Client: The site mixes greasy side chains with acidic and polar ones, mostly on strands. How can an antibody cover the first kind without stranding the second?

Consultant: That is the problem posed by this face of Sm protein F from Vairimorpha. All structures and binding verdicts here are computed, with no experiment behind them.

Client: I number sequentially along each chain. The target is: MNTVQTENPKQFLNRLINKKIRIFLKWGQYYEGVLIEFDKYFNFVLSECKEYDNEFINEMGSIFIRCNNVKTVQEILDL

The starting Fv is: VH: EVQLQQSGAELVKAGASVKLSCPASGLTSNALPFHWVKQRPEQGLEWIGRILPVLDIAKFDPKFQGKATITADTSSNTAYLQLSSLTSEDTAVYYCARNYNTYIAYWGQGTTLTVSS VL: DIQMTQSSSSFSVSLGDRVTITCKATEDTSNFLAWYQQKPGSAPRLLISGGSKLATGVPSRFSGSGSGKDYTLSITSLQTEDVATYYCQQSYKLPVTFGGGTKLEIK

Co-folded model of the target and the binder:
Amino acid sequence: MNTVQTENPKQFLNRLINKKIRIFLKWGQYYEGVLIEFDKYFNFVLSECKEYDNEFINEMGSIFIRCNNVKTVQEILDL
Amino acid sequence: EVQLQQSGAELVKAGASVKLSCPASGLTSNALPFHWVKQRPEQGLEWIGRILPVLDIAKFDPKFQGKATITADTSSNTAYLQLSSLTSEDTAVYYCARNYNTYIAYWGQGTTLTVSS
Amino acid sequence: DIQMTQSSSSFSVSLGDRVTITCKATEDTSNFLAWYQQKPGSAPRLLISGGSKLATGVPSRFSGSGSGKDYTLSITSLQTEDVATYYCQQSYKLPVTFGGGTKLEIK
């Protein structure tokens, strides 16, 4: 039985620096990109971003995402 | 085209402070980091720190904690490096640089700082 | 901190040589590894990002390889304008760190 490790949000995001993540917005669109940095309010800077709404929409380059727009943040595991 | 036009050379007495500037132009995103890098005469490159201007988060190599302060002005797209309590060890060329995506790609021409006794 | 070590501080080279510069990290850099060229009096110039991606405007005689902790910059058919100092740099974890540099000198 594997031991489950719990992380608070700051610990979770800190280990995702320089990793590819997915950020869902409150209205269902999402971005995938490399997490560059976040602040204590959970605003984000991503690079190499792609925008999705069920399907690929656009390449966004580097973007700033305000915390009030964010629903969830997910790690993208490379396989 | 991205351009980083650093402020001019400085001659400053030991014990004083100096503030170097790095206005940038040609960027499509102002959220990515500015970096400051030190190079003493005939020595290698030392990373001082970086700032993400929109987040207003500066992080430093521990060796420069208390020596260096990095700030940015998003309205003018300019980063600043302030060095305090100057000594001869601070005599160097100081480069500002900026990210393209996840890596440092654009470099200013460097600012020569000379600290006199 | 991730320390970056370049295998030699200098190489004596001849025009047309194939030159290989190695860089070893104390921890996995996950290909957040760049190579820079610097000539006296000039700022560093990006050659390679991501361990192996050639930067815009850099001649194809330059190449990067490696992964994890071990990275290599290669120059095939050395030209006079390639005489410079070369630095590796990791940006996977802060502080950002550079190798000590490798200076190419003409024999």

What about heavy-chain V54P, where valine rests against target F64?

Consultant: It is predicted to be harmless but no help, so the starting baseline stays. Proline, also small and nonpolar, keeps that contact.

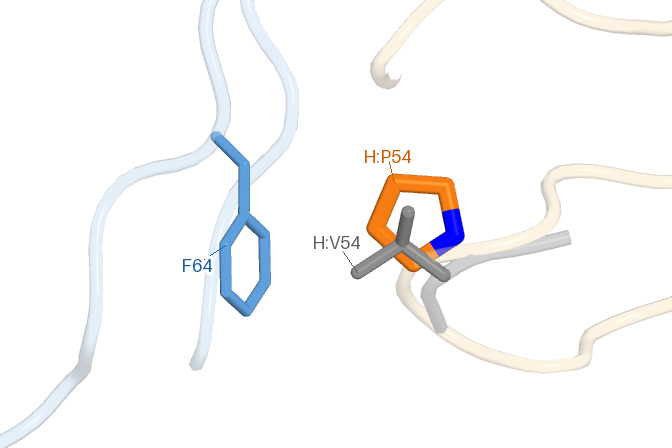
Heavy-chain V54P beside target F64, with the old side chain gray, the new one orange and target residues blue. The close-ups each come from a single predicted structure, whose polar contacts are dashed; the description keeps to bonds found in a majority of the models.

Client: Heavy-chain L52 lies against target E37 and V45. What does L52W do?

Consultant: It makes a much poorer predicted binder, with no reliable placement on the target. Tryptophan may be too bulky here.

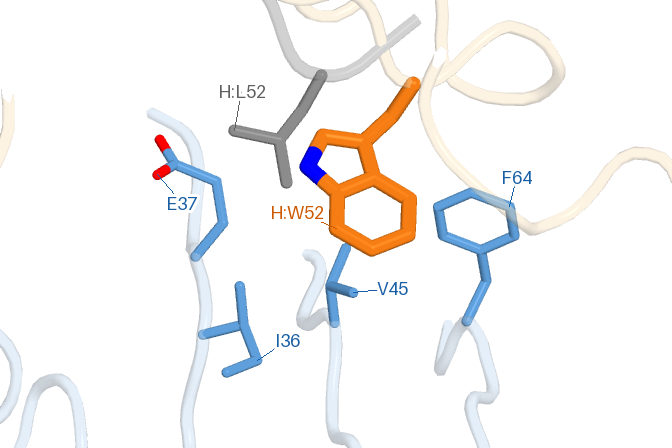
Heavy-chain L52W with target I36, E37, V45 and F64.

Client: And heavy-chain P33I+L52Y, replacing that leucine and a proline that grazes target I36?

Consultant: Predicted binding weakens sharply, and again the complex is uncertain. Crowding by an aromatic at 52 would fit both candidates, though P33I could contribute.

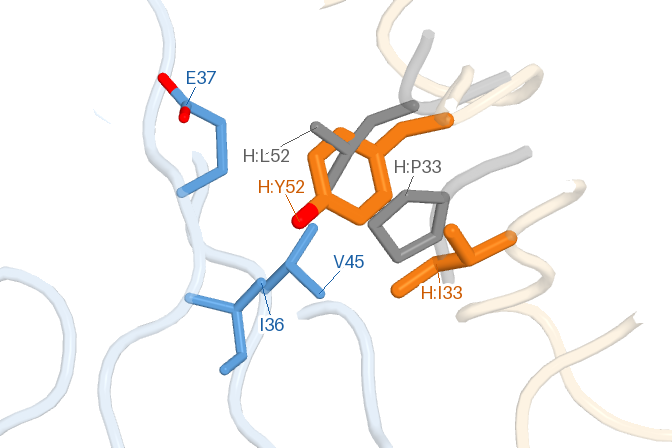
Heavy-chain P33I+L52Y with target I36, E37 and V45.

Client: Consider heavy-chain P33L+L55M with light-chain L33V. Heavy-chain L55 covers target E37, F38, D39, N43, V45 and F64; light-chain L33 makes no lasting contact.

Consultant: This candidate is a better predicted binder and becomes the baseline. Heavy-chain L33 settles against target I36, and M55 adds target F44, while light-chain V33 stays uninvolved. Fuller packing probably helps, but the credit cannot be divided here.

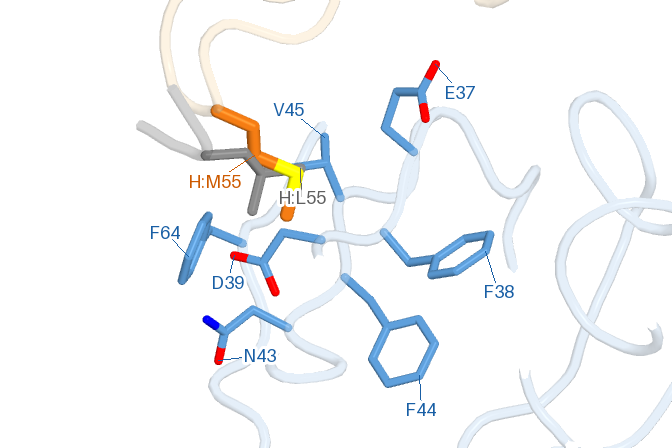
Heavy-chain L55M with target E37, F38, D39, N43, F44, V45 and F64.

Client: Heavy-chain R50 now hydrogen-bonds to target N18 and the I36 backbone, and salt-bridges E37. Light-chain F32 brushes target N18. How does heavy-chain R50L plus light-chain F32G fare?

Consultant: The pair is predicted to be very harmful, leaving no dependable binding arrangement. Leucine cannot make arginine's polar bonds, although losing the aromatic ring may also matter.

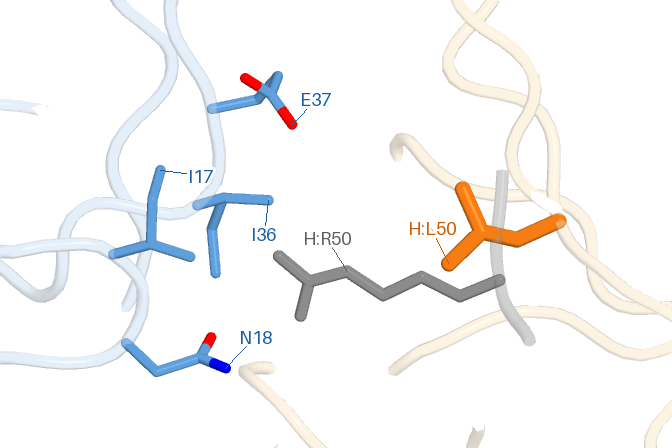
Heavy-chain R50L with target I17, N18, I36 and E37.

Client: What about light-chain V96L, where valine has no regular target partner?

Consultant: It is predicted to strengthen binding and joins the baseline. Leucine only just reaches target N18, so the contacts hardly explain the gain.

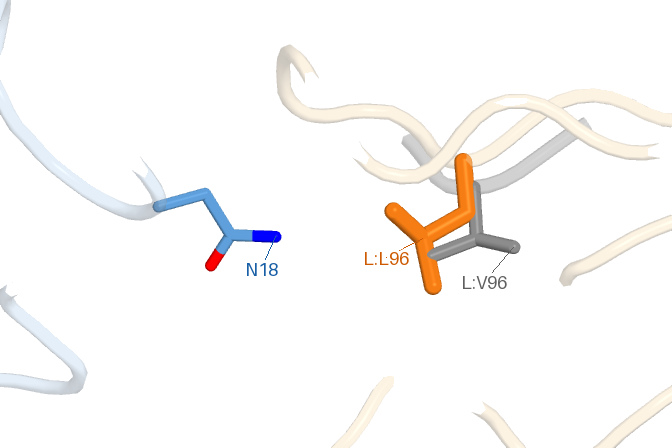
Light-chain V96L near target N18.

Client: Suppose heavy-chain M55L restores leucine on the patch around target F44.

Consultant: That gives a poorer predicted binder, so methionine stays. Leucine misses target N43 and F44, suggesting that a longer, flexible side chain fits this surface more closely.

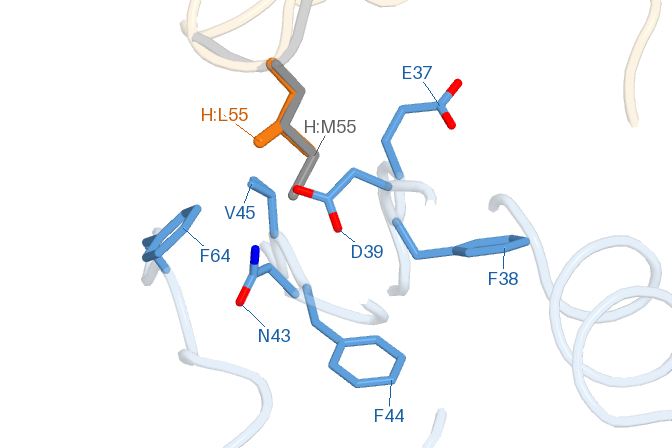
Heavy-chain M55L with target E37, F38, D39, N43, F44, V45 and F64.

Client: Take heavy-chain N101I with light-chain L94V+L96P. The old residues meet target E48, I17 and, faintly, N18, respectively.

Consultant: Together they are predicted to weaken binding greatly. Heavy-chain I101 still meets target E48, but light-chain V94 loses target I17 and P96 loses contact. Heavy-chain R50 also drops its bond to target N18. That region may be disturbed, though no single change can be blamed.

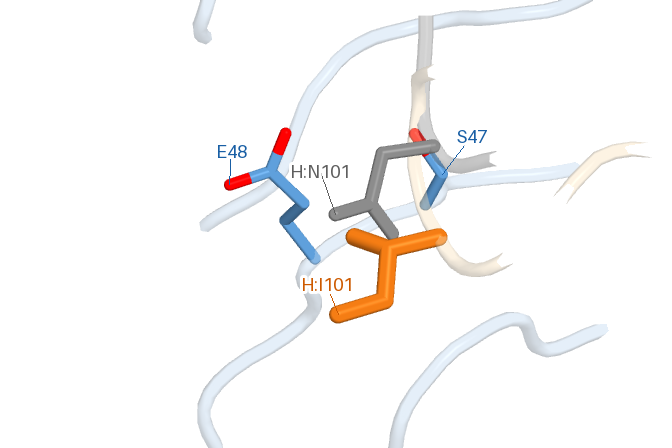
Heavy-chain N101I with target S47 and E48.

Client: And light-chain L94R alone, replacing the leucine against target I17?

Consultant: It is a far poorer predicted binder. Arginine salt-bridges target E37, but heavy-chain K59 loses its own bridge there, and R50 its bond to target N18. The new charge seemingly displaces an existing partner while giving up nonpolar packing.

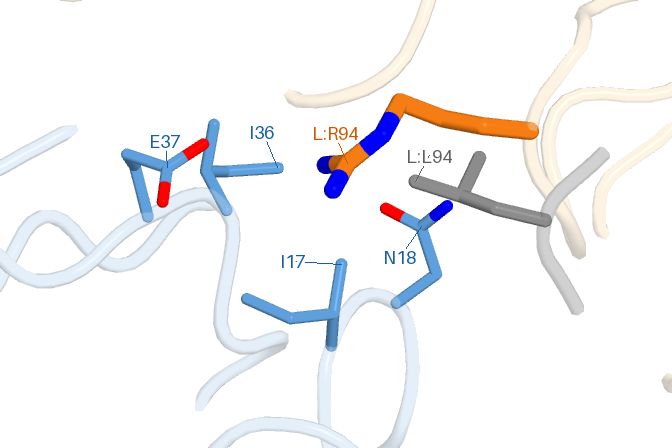
Light-chain L94R with target I17, N18, I36 and E37.

Client: Heavy-chain V54 now only skims target V45, and light-chain K93 skims target K19. What about heavy-chain V54I plus light-chain K93G?

Consultant: The combination is predicted to be helpful and is carried forward. Isoleucine packs against target F64, glycine lightly touches target N18 and K19, and heavy-chain N101 and T102 gain hydrogen bonds around target E48. Either added packing or removing a positive charge near target K19 could be responsible.

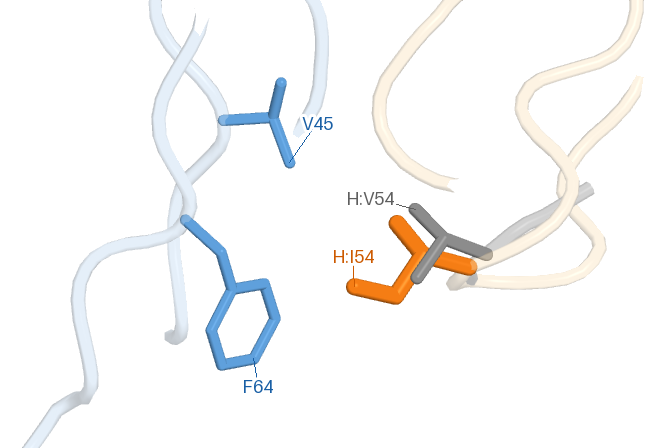
Heavy-chain V54I with target V45 and F64.

Client: Heavy-chain I57 lies on target E37 and D39. Light-chain Y92 rests on target K19 and makes a backbone hydrogen bond with it. How about heavy-chain I57Y with light-chain Y92R?

Consultant: Predicted binding is much weaker, and the placement is unreliable. Arginine might repel target K19, or tyrosine might crowd its neighbours.

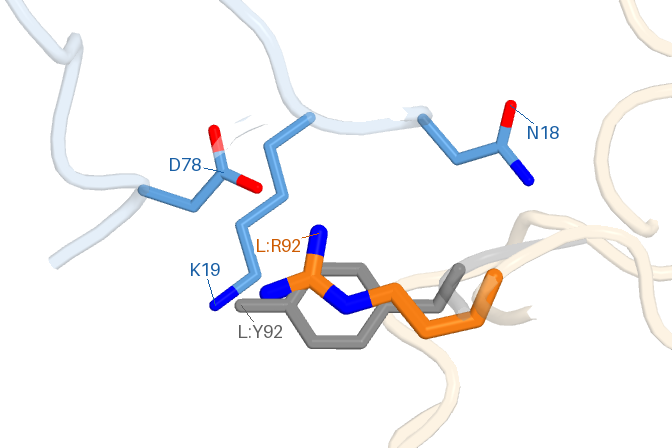
Light-chain Y92R with target N18, K19 and D78.

Client: Light-chain S30 just brushes target D78. Does S30T matter?

Consultant: Predicted binding is about the same, so serine stays. Threonine makes no persistent contact, suggesting a peripheral position.

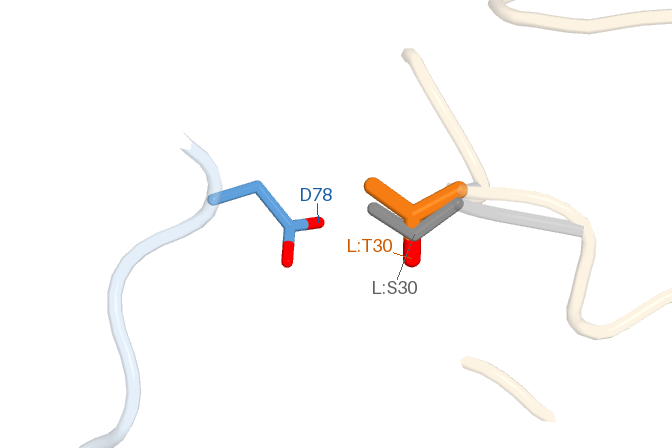
Light-chain S30T near target D78.

Client: And heavy-chain A31V, where alanine grazes target V45 and S62?

Consultant: This one is a better predicted binder, and the baseline adopts it. Valine sits firmly against target S62, which also gains a hydrogen bond from heavy-chain N101. The extra bulk plausibly fills a gap.

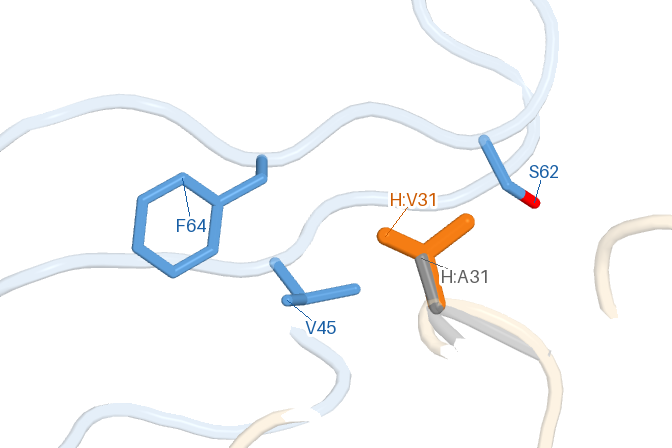
Heavy-chain A31V with target V45, S62 and F64.

Client: Consider heavy-chain L33K+K59R. The leucine packs against target I36, and the lysine salt-bridges target E37.

Consultant: These changes are predicted to weaken binding and are dropped. Arginine keeps the bridge and bonds to target N14, while K33 still meets target I36, but heavy-chain R50 and N101 lose hydrogen bonds. A charge against nonpolar I36 may be costly, though neither change is isolated.

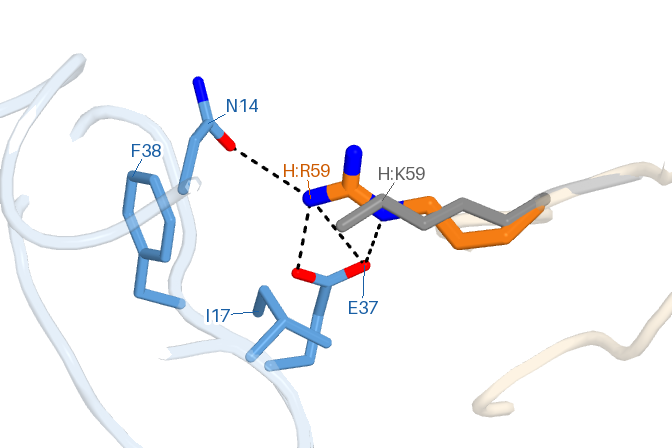
Heavy-chain K59R with target N14, I17, E37 and F38.

Client: Heavy-chain N101 hydrogen-bonds to target S62 and the E48 backbone, and packs against E48 and G61. What happens with N101G?

Consultant: It is predicted to be harmless, without improving the baseline. Glycine only skims target S47 and E48, but new backbone bonds, from heavy-chain T102 to target E48 and light-chain S91 to target N18, may compensate.

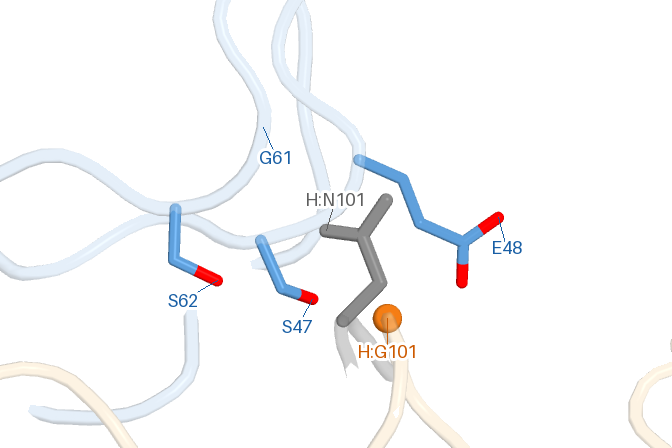
Heavy-chain N101G with target S47, E48, G61 and S62.

Client: What about heavy-chain I54S, at the contact with target F64?

Consultant: The predicted harm is large. Serine loses that contact, and heavy-chain N101 loses its hydrogen bonds. Since valine, proline and isoleucine are all accommodated, nonpolar character seems to matter here.

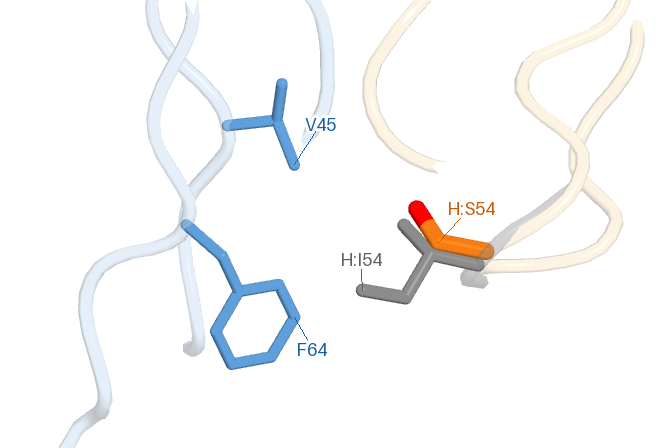
Heavy-chain I54S with target V45 and F64.

Client: Take heavy-chain L33D+I57K+T102Y. L33 meets target I36, and I57 meets target E37 and D39. T102 packs against target V34 and E48 and hydrogen-bonds to S47 and E48.

Consultant: That candidate is a much poorer predicted binder, with no trustworthy complex. Charges replacing nonpolar packing, or a large ring replacing threonine, could each explain it.

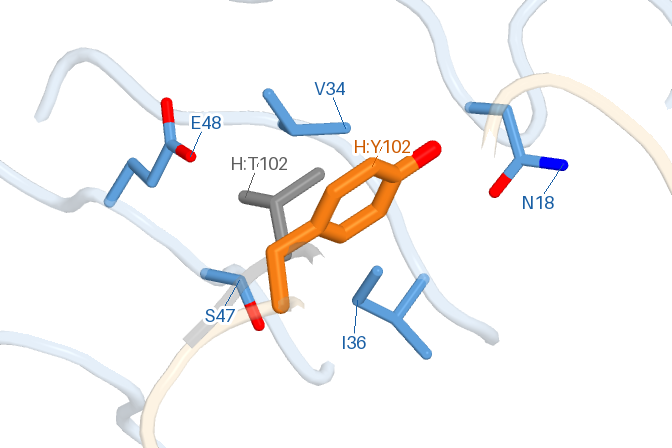
Heavy-chain T102Y with target N18, V34, I36, S47 and E48.

Client: Light-chain L94 now sits against target I17 and N18. What does L94V do by itself?

Consultant: It is predicted to make little difference, and leucine stays. Valine touches both more lightly, so a smaller nonpolar residue appears tolerable. This hints that the other changes drove the earlier loss involving L94V.

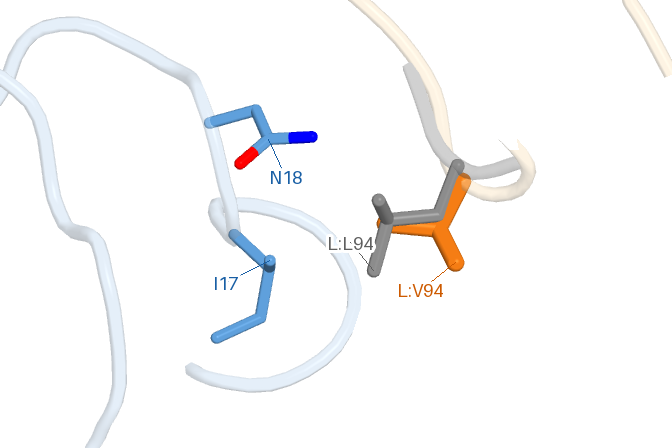
Light-chain L94V with target I17 and N18.

Client: Which design comes out best?

Consultant: The one with heavy-chain A31V+P33L+V54I+L55M and light-chain L33V+K93G+V96L. It is a far better predicted binder than the start, with a confidently modelled interface.

Its sequence is: VH: EVQLQQSGAELVKAGASVKLSCPASGLTSNVLLFHWVKQRPEQGLEWIGRILPIMDIAKFDPKFQGKATITADTSSNTAYLQLSSLTSEDTAVYYCARNYNTYIAYWGQGTTLTVSS VL: DIQMTQSSSSFSVSLGDRVTITCKATEDTSNFVAWYQQKPGSAPRLLISGGSKLATGVPSRFSGSGSGKDYTLSITSLQTEDVATYYCQQSYGLPLTFGGGTKLEIK

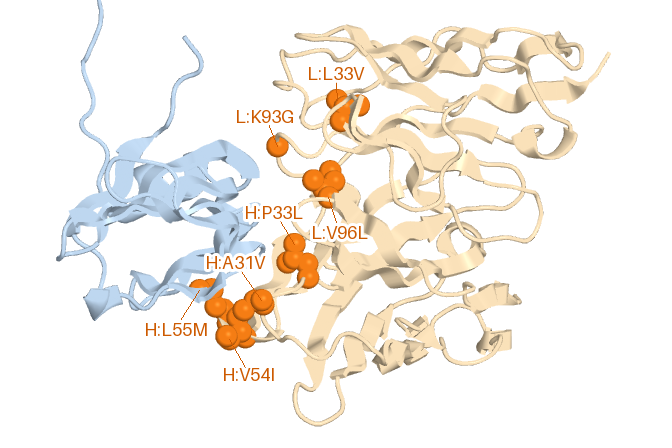
The whole final complex, target pale blue and binder pale orange, with side chains that differ from the start as orange spheres.

Client: So what does this target want?

Consultant: The predictions favor moderately sized nonpolar side chains on the heavy chain: methionine at 55 across the patch from target E37 to F44, isoleucine at 54 against target F64, leucine at 52 against target V45, and valine at 31 against target S62. Heavy-chain L33 and I57 extend that packing, though neither is changed alone.

Around it, they favor keeping heavy-chain R50 for target N18 and the I36 backbone, K59 for target E37, and T102 for target S47 and E48, again on evidence from grouped changes. Heavy-chain N101 appears replaceable by glycine. On the light chain, they favor leucine at 96, leucine or valine at 94 beside target I17, and retaining Y92 against target K19.

They argue against large aromatics at heavy-chain 52, serine at heavy-chain 54, and new charges in place of nonpolar contacts, even when a salt bridge results.